# Fitting a Minibinder to a Bacterial NIPSNAP Protein

An arginine projects from a helix of our target, a bacterial NIPSNAP domain-containing protein, offering both positive charge and hydrogen bonds. Facing it is a helical minibinder of 94 residues. None of the binders here has been made or assayed, so every structure and binding effect is a prediction.

Target sequence: MIYELRTYQMKMGEIPQYLAIAENKLLPALSEHGLNPVGFWTTDIGTLNEVVHLWAYQDLNERQEKWSKWAEDPRRPEFLKELSRIIISQSNKILSPVAFSGLR

Starting binder: SVTMKDIEELAALVRKLAKMAEEAETEEQFAEGAKYAREVGKGLAHAATETQKDLDAAEPGSEEALANEDKLFQLRSLYNISEQLLLFFDPFDF

The two are predicted to dock like this:
Amino acid sequence: MIYELRTYQMKMGEIPQYLAIAENKLLPALSEHGLNPVGFWTTDIGTLNEVVHLWAYQDLNERQEKWSKWAEDPRRPEFLKELSRIIISQSNKILSPVAFSGLR
Amino acid sequence: SVTMKDIEELAALVRKLAKMAEEAETEEQFAEGAKYAREVGKGLAHAATETQKDLDAAEPGSEEALANEDKLFQLRSLYNISEQLLLFFDPFDF
Repeated sequence: MIYELRTYQMKMGEIPQYLAIAENKLLPALSEHGLNPVGFWTTDIGTLNEVVHLWAYQDLNERQEKWSKWAEDPRRPEFLKELSRIIISQSNKILSPVAFSGLR
Repeated sequence: SVTMKDIEELAALVRKLAKMAEEAETEEQFAEGAKYAREVGKGLAHAATETQKDLDAAEPGSEEALANEDKLFQLRSLYNISEQLLLFFDPFDF
């Protein structure tokens, strides 16, 4: 298994709208492509206006294939338009679990 | 098995992708760049996955293991660059 930690910075006050878009529209559409996050969080202490989510894949091939299929989904352009108004920046880390990790 | 020549060819594709990013101005050129970045990323993901299998099968600390560790480092570095270029062409990847 490999993991991807995604970190998003939102405009002040926009986390509720991001979460509503994610829950009601984006995550259901991603689930049709077999993309379901392991976890989805807001950062309560630390960096303000931040959302974090964790993804799991068998390998890089699965990650590449599923997100490429999502890139072809005709619903994606509308979601990007909505999200571009509320997201300031994003970053990711692709992670390999170590032997003693609970997630392997 | 992934060879050093295969990695050199993938590196050349990443350099072409980087040149496309430097030259992109139109919406059509950005869409083309994003598509090409995903194709290059597919090749890199496959090569990294195959190299990881070879590393996992090798005796720890052997010459084969060390060679595959080096290949995997290079492939992951190229993959990281290709992902940064994809984000340049298509900034809201989910």

Each design adds mutations to the working design, the best binder so far, and is compared with it.

## Helix 2, helix 3 and the tail

Q: What happens with Tyr79Trp and Phe92Trp together?

A: Predicted binding is greatly reduced. On binder helix 3, Tyr79 hydrogen-bonds to target Arg63 and Gln64, while tryptophan only rests against them. In the tail, Trp92 loses the phenylalanine's contacts with target Ser84 and Ile87. Either mutation could be responsible, and neither is kept.

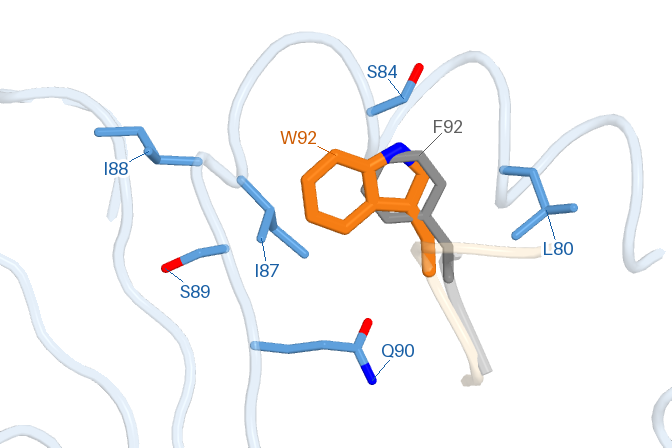
Phe92Trp, with the old side chain gray, the new one orange, and target residues including Ser84, Ile87 and Gln90 blue. Each close-up shows one of several predicted models, with close polar atoms joined by dashes; the description keeps to bonds found in a majority of the models.

Q: How do Arg38Thr and Asp90Trp fare?

A: The calculation disfavors the pair, so it is dropped. On helix 2, Thr38 no longer reaches target Ala71. In the tail, Trp90 trades a salt bridge with target Arg76 for packing against that arginine, Ala71 and Leu80. The tail also loses contacts with target Arg6 and Tyr8, suggesting that it shifts.

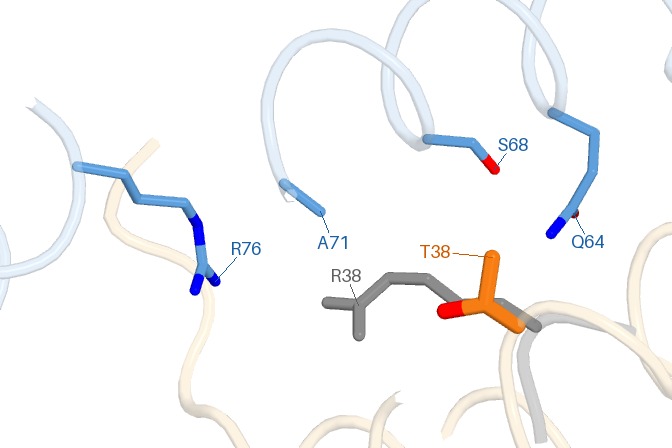
Arg38Thr beside target Gln64, Ser68, Ala71 and Arg76.

Q: What about Ala45Tyr with Tyr79Val?

A: This combination is expected to hurt badly and is set aside. Binder Ala45 and Tyr79 both meet target Leu60 and Gln64. The mutant cannot be placed reliably on the target, so its contacts are unknown.

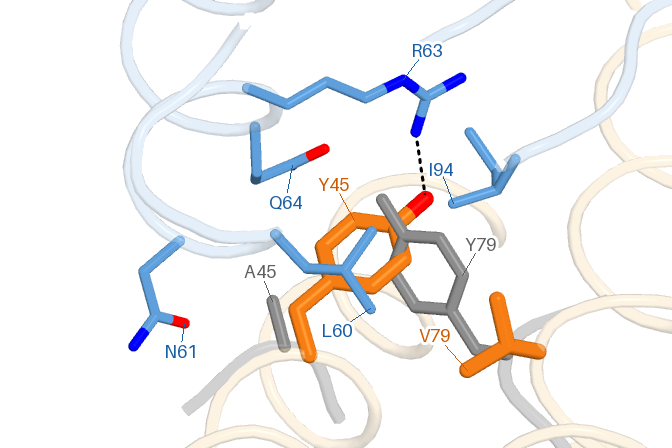
Ala45Tyr and Tyr79Val with target Leu60, Arg63 and Gln64.

Q: What do Glu83Asp and Asp93Asn do?

A: Predicted binding is improved, and both enter the working design. On helix 3, the shorter Asp83 keeps the salt bridge to target Arg63 and adds a hydrogen bond to target Asn92, despite nearing the target's negative Glu4. Asn93 sheds a tail charge while preserving backbone hydrogen bonds with target Arg6 and Gln90. Neither mutation can be credited alone.

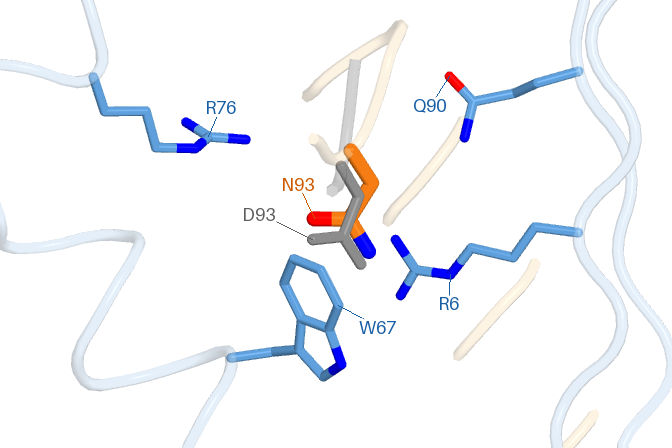
Asp93Asn among target Arg6, Trp67, Arg76 and Gln90.

## Along helix 2

Q: How does Thr49Arg compare?

A: Predicted binding is essentially unchanged, so threonine stays. Arginine turns a simple contact with target Asp59 into a salt bridge and touches target Asn61, but binder His46 loses its backbone hydrogen bond with that asparagine. Gain and loss may cancel.

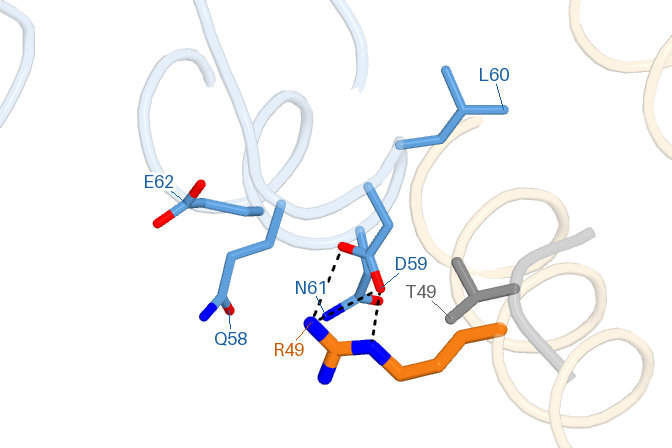
Thr49Arg near target Asp59, Asn61 and Glu62.

Q: What is the effect of Ala45Val?

A: It is computed to be strongly unfavorable, and alanine remains. Ala45 sits against target Leu60 and Gln64, whereas valine meets Leu60 and Asn61. Binder His46, Thr49 and Phe92 all lose interactions, as though the branched side chain wedges a tight junction apart.

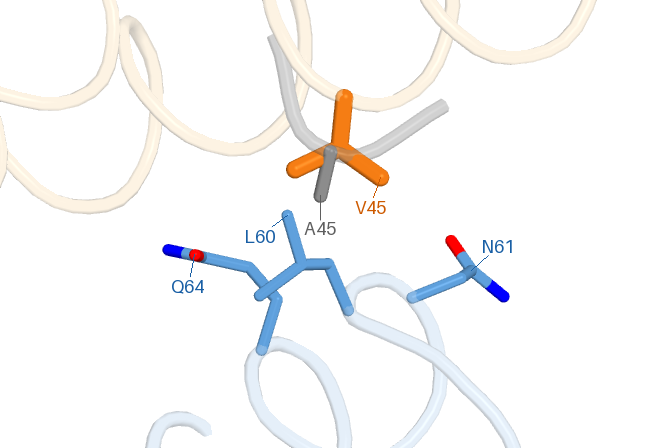
Ala45Val facing target Leu60, Asn61 and Gln64.

## The hydrophobic pocket and the helical face

Q: What follows from Phe94Met at the tail's tip?

A: The calculation finds little difference, and phenylalanine is retained. Its ring occupies a target pocket lined by Tyr8, Tyr18, Leu26, His53 and Leu83. Methionine misses Tyr18 and His53 but reaches the rest, so a long, flexible hydrophobic chain seems an adequate substitute.

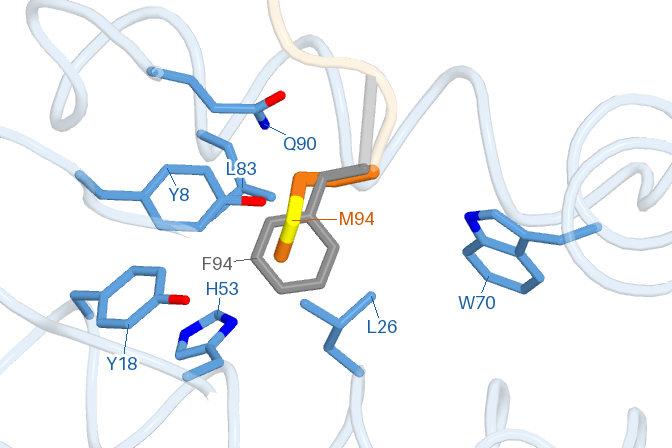
Phe94Met among target Tyr8, Tyr18, Leu26, His53 and Leu83.

Q: And Arg38Tyr combined with Tyr79Ser?

A: The pair is heavily disfavored by the calculation and discarded. Binder Arg38 lies along target Ser68 and Ala71, while Tyr79 spans target Leu60, Arg63, Gln64 and Ile94. Serine is probably too short for that job, but no trustworthy model of the complex emerges to show which mutation matters.

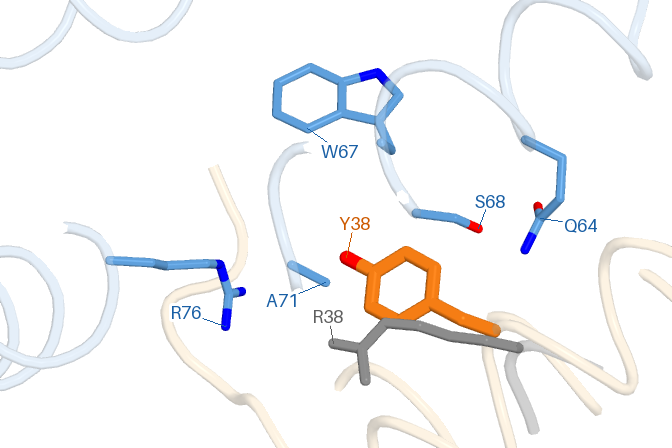
Arg38Tyr with target Gln64, Trp67, Ser68 and Ala71.

Q: How does Phe92Ile affect the design?

A: It is expected to help, and the working design adopts it. Phenylalanine touches target Ser84 and Ile87, whereas isoleucine settles against target Leu80, Leu83 and Ser84. Its compact shape may suit those leucines well enough to outweigh a lost backbone hydrogen bond with target Gln90.

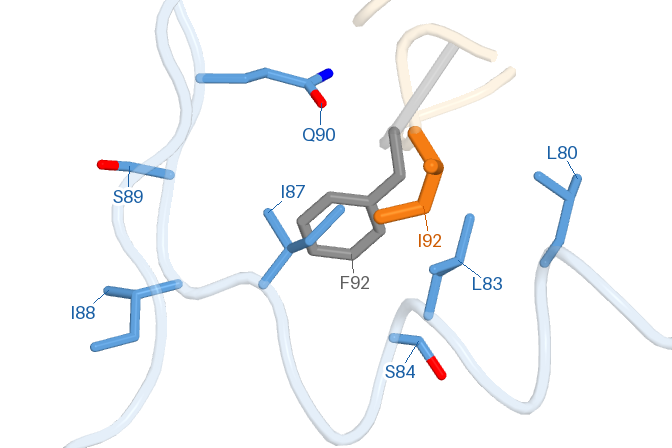
Phe92Ile beside target Leu80, Leu83, Ser84 and Ile87.

Q: What comes of Gly41Met plus Asp83Trp?

A: Predicted binding is reduced, so neither carries forward. On helix 2, Met41 presses on target Gln64, which glycine only grazes, and binder Arg38 loses its backbone hydrogen bond there. Trp83 lies against target Arg63, Asn92 and Ile94 but forfeits the salt bridge. Crowding, lost charge pairing or both could be the cause.

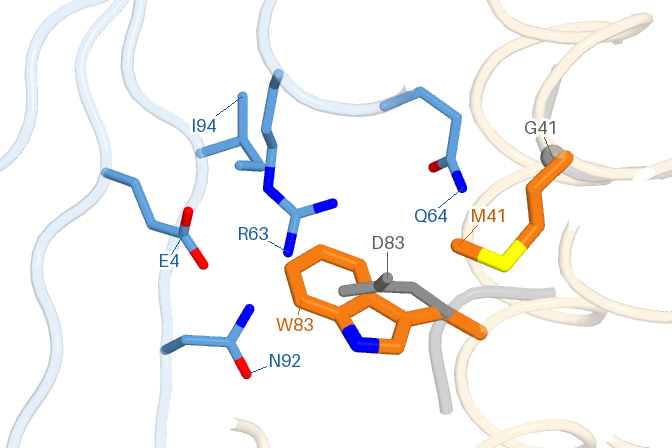
Gly41Met and Asp83Trp with target Arg63, Gln64, Asn92 and Ile94.

Q: What does Phe94Pro do?

A: Proline is computed to be unfavorable and is rejected. Of the target pocket around the phenylalanine, it touches only Leu26, and the backbone hydrogen bond with target Arg76 disappears. Unlike methionine, it seems too short and rigid to fill the space.

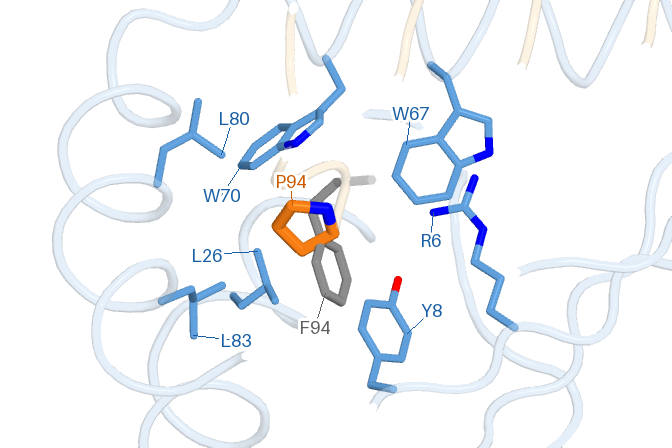
Phe94Pro among target Tyr8, Leu26, Trp67 and Leu83.

## Around the helical bundle

Q: What about Arg76Val on the binder's helix 3?

A: This is expected to be neutral and is not adopted. The binder's arginine only brushes target Ser96, and valine makes no lasting contact, so little appears to be at stake.

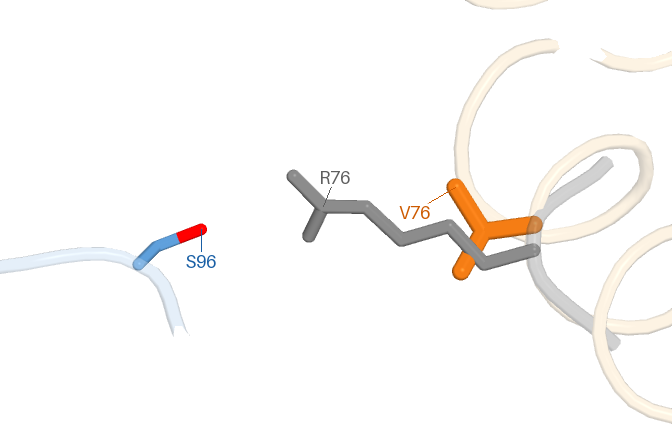
Binder Arg76Val near target Ser96.

Q: How does Arg38Asn fare?

A: It is expected to hurt, so arginine stays. Asparagine keeps the backbone hydrogen bond with target Gln64, hydrogen-bonds to target Ser68 and removes a positive charge near target Arg76. However, it gives up arginine's packing along target Ser68 and Ala71, which apparently matters more.

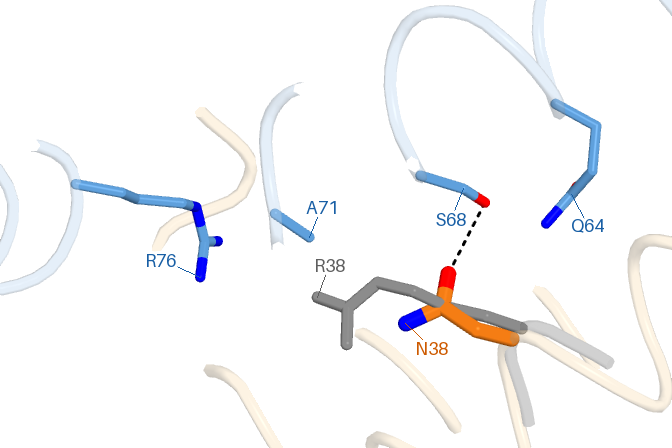
Arg38Asn beside target Gln64, Ser68, Ala71 and Arg76.

Q: What happens with Leu87Asn on helix 3?

A: Predicted binding holds about level, and leucine remains. Its contact with target Gln90 gives way to a hydrogen bond with target Asn92, while the tail's hydrogen bonds rearrange. The trade looks even.

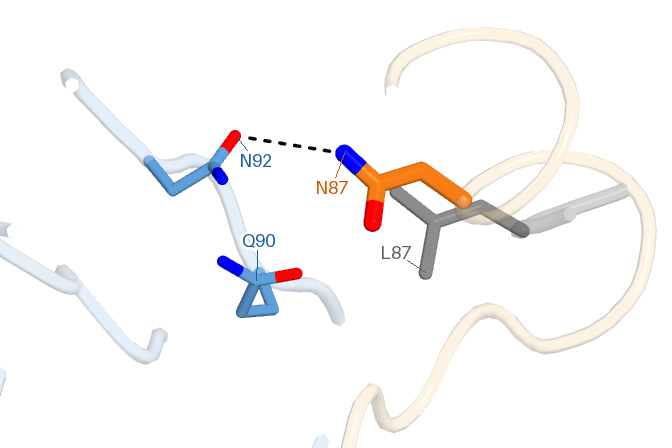
Leu87Asn next to target Gln90 and Asn92.

Q: And Ser82Ala, on the same helix?

A: The calculation has no real preference, leaving serine in place. Neither side chain engages the target consistently.

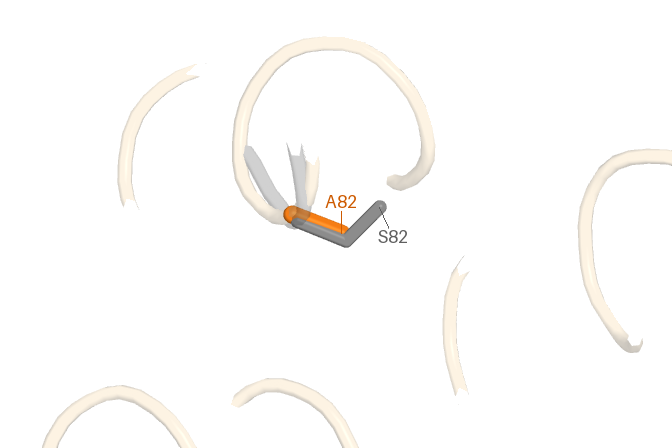
Ser82Ala, with no target residue close enough to draw.

Q: What is the effect of Met4Glu on helix 1?

A: It is computed to be neutral and is left out. The mutation adds a negative charge, but neither residue keeps contact with the target.

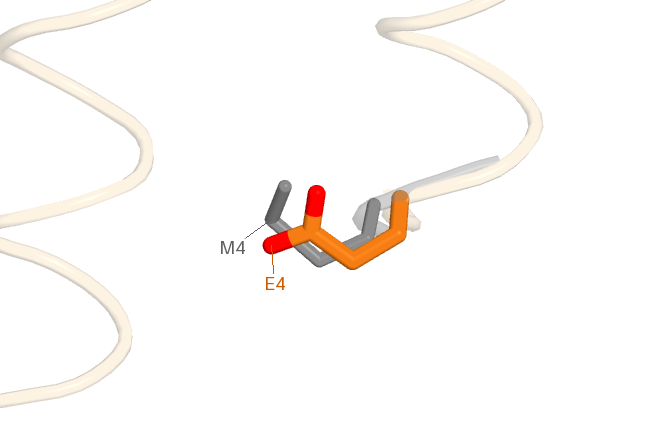
Met4Glu, with no target residue within drawing range.

Q: How does Thr49Val on helix 2 compare?

A: Valine is favored by the calculation and joins the working design. Threonine here touches target Asp59 and hydrogen-bonds to target Asn61, while valine, with a methyl replacing the hydroxyl, nestles against both. Since arginine also reaches both without a predicted gain, the benefit may come from a compact, nonpolar fit.

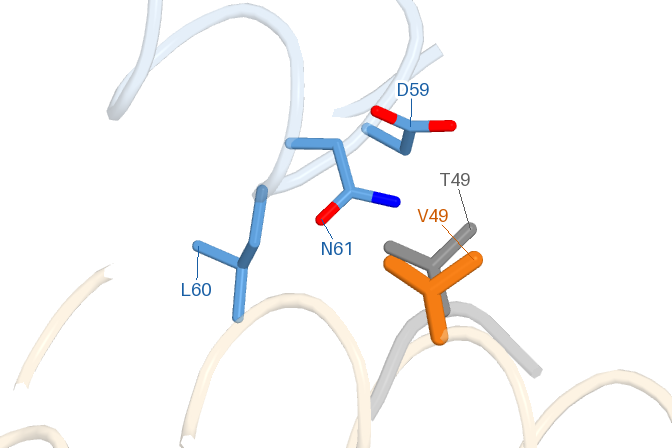
Thr49Val against target Asp59, Leu60 and Asn61.

## The whole interface

The best design carries Thr49Val, Glu83Asp, Phe92Ile and Asp93Asn. Its interface is modelled with confidence, and its predicted binding is greatly improved over the start.

Final binder: SVTMKDIEELAALVRKLAKMAEEAETEEQFAEGAKYAREVGKGLAHAAVETQKDLDAAEPGSEEALANEDKLFQLRSLYNISDQLLLFFDPINF

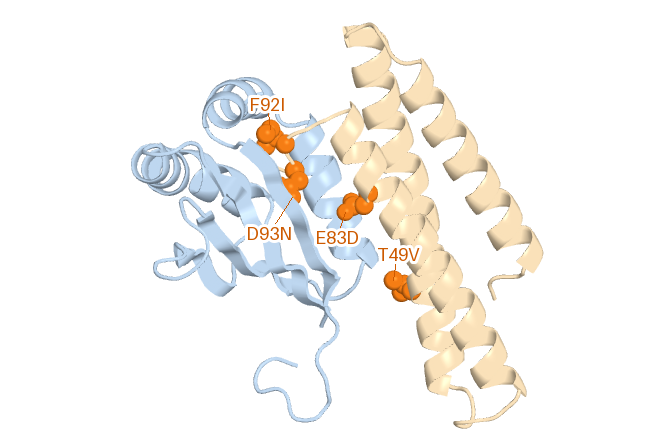
The final complex, with the target pale blue, the binder pale orange and side chains that differ from the start as orange spheres.

On binder helix 2, the predictions favor a long side chain at 38, a tiny one at 45 against target Leu60, and a compact nonpolar one at 49. On helix 3, they favor hydrogen-bonding Tyr79 and acidic Asp83 around the target's projecting Arg63, although both positions are varied only alongside other mutations.

In the tail, the favored arrangement pairs Asp90 with target Arg76, sets aliphatic Ile92 against the target's leucines, and holds Asn93 by backbone hydrogen bonds with target Arg6 and Gln90. Position 94 calls for a sizeable hydrophobic residue, either phenylalanine or methionine.

Binder positions 4, 76, 82 and 87 tolerate the substitutions tried. The predictions argue against enlarging Ala45, shortening Arg38 or putting proline in the pocket, and they suggest caution in replacing Tyr79 or adding tryptophan at the interface.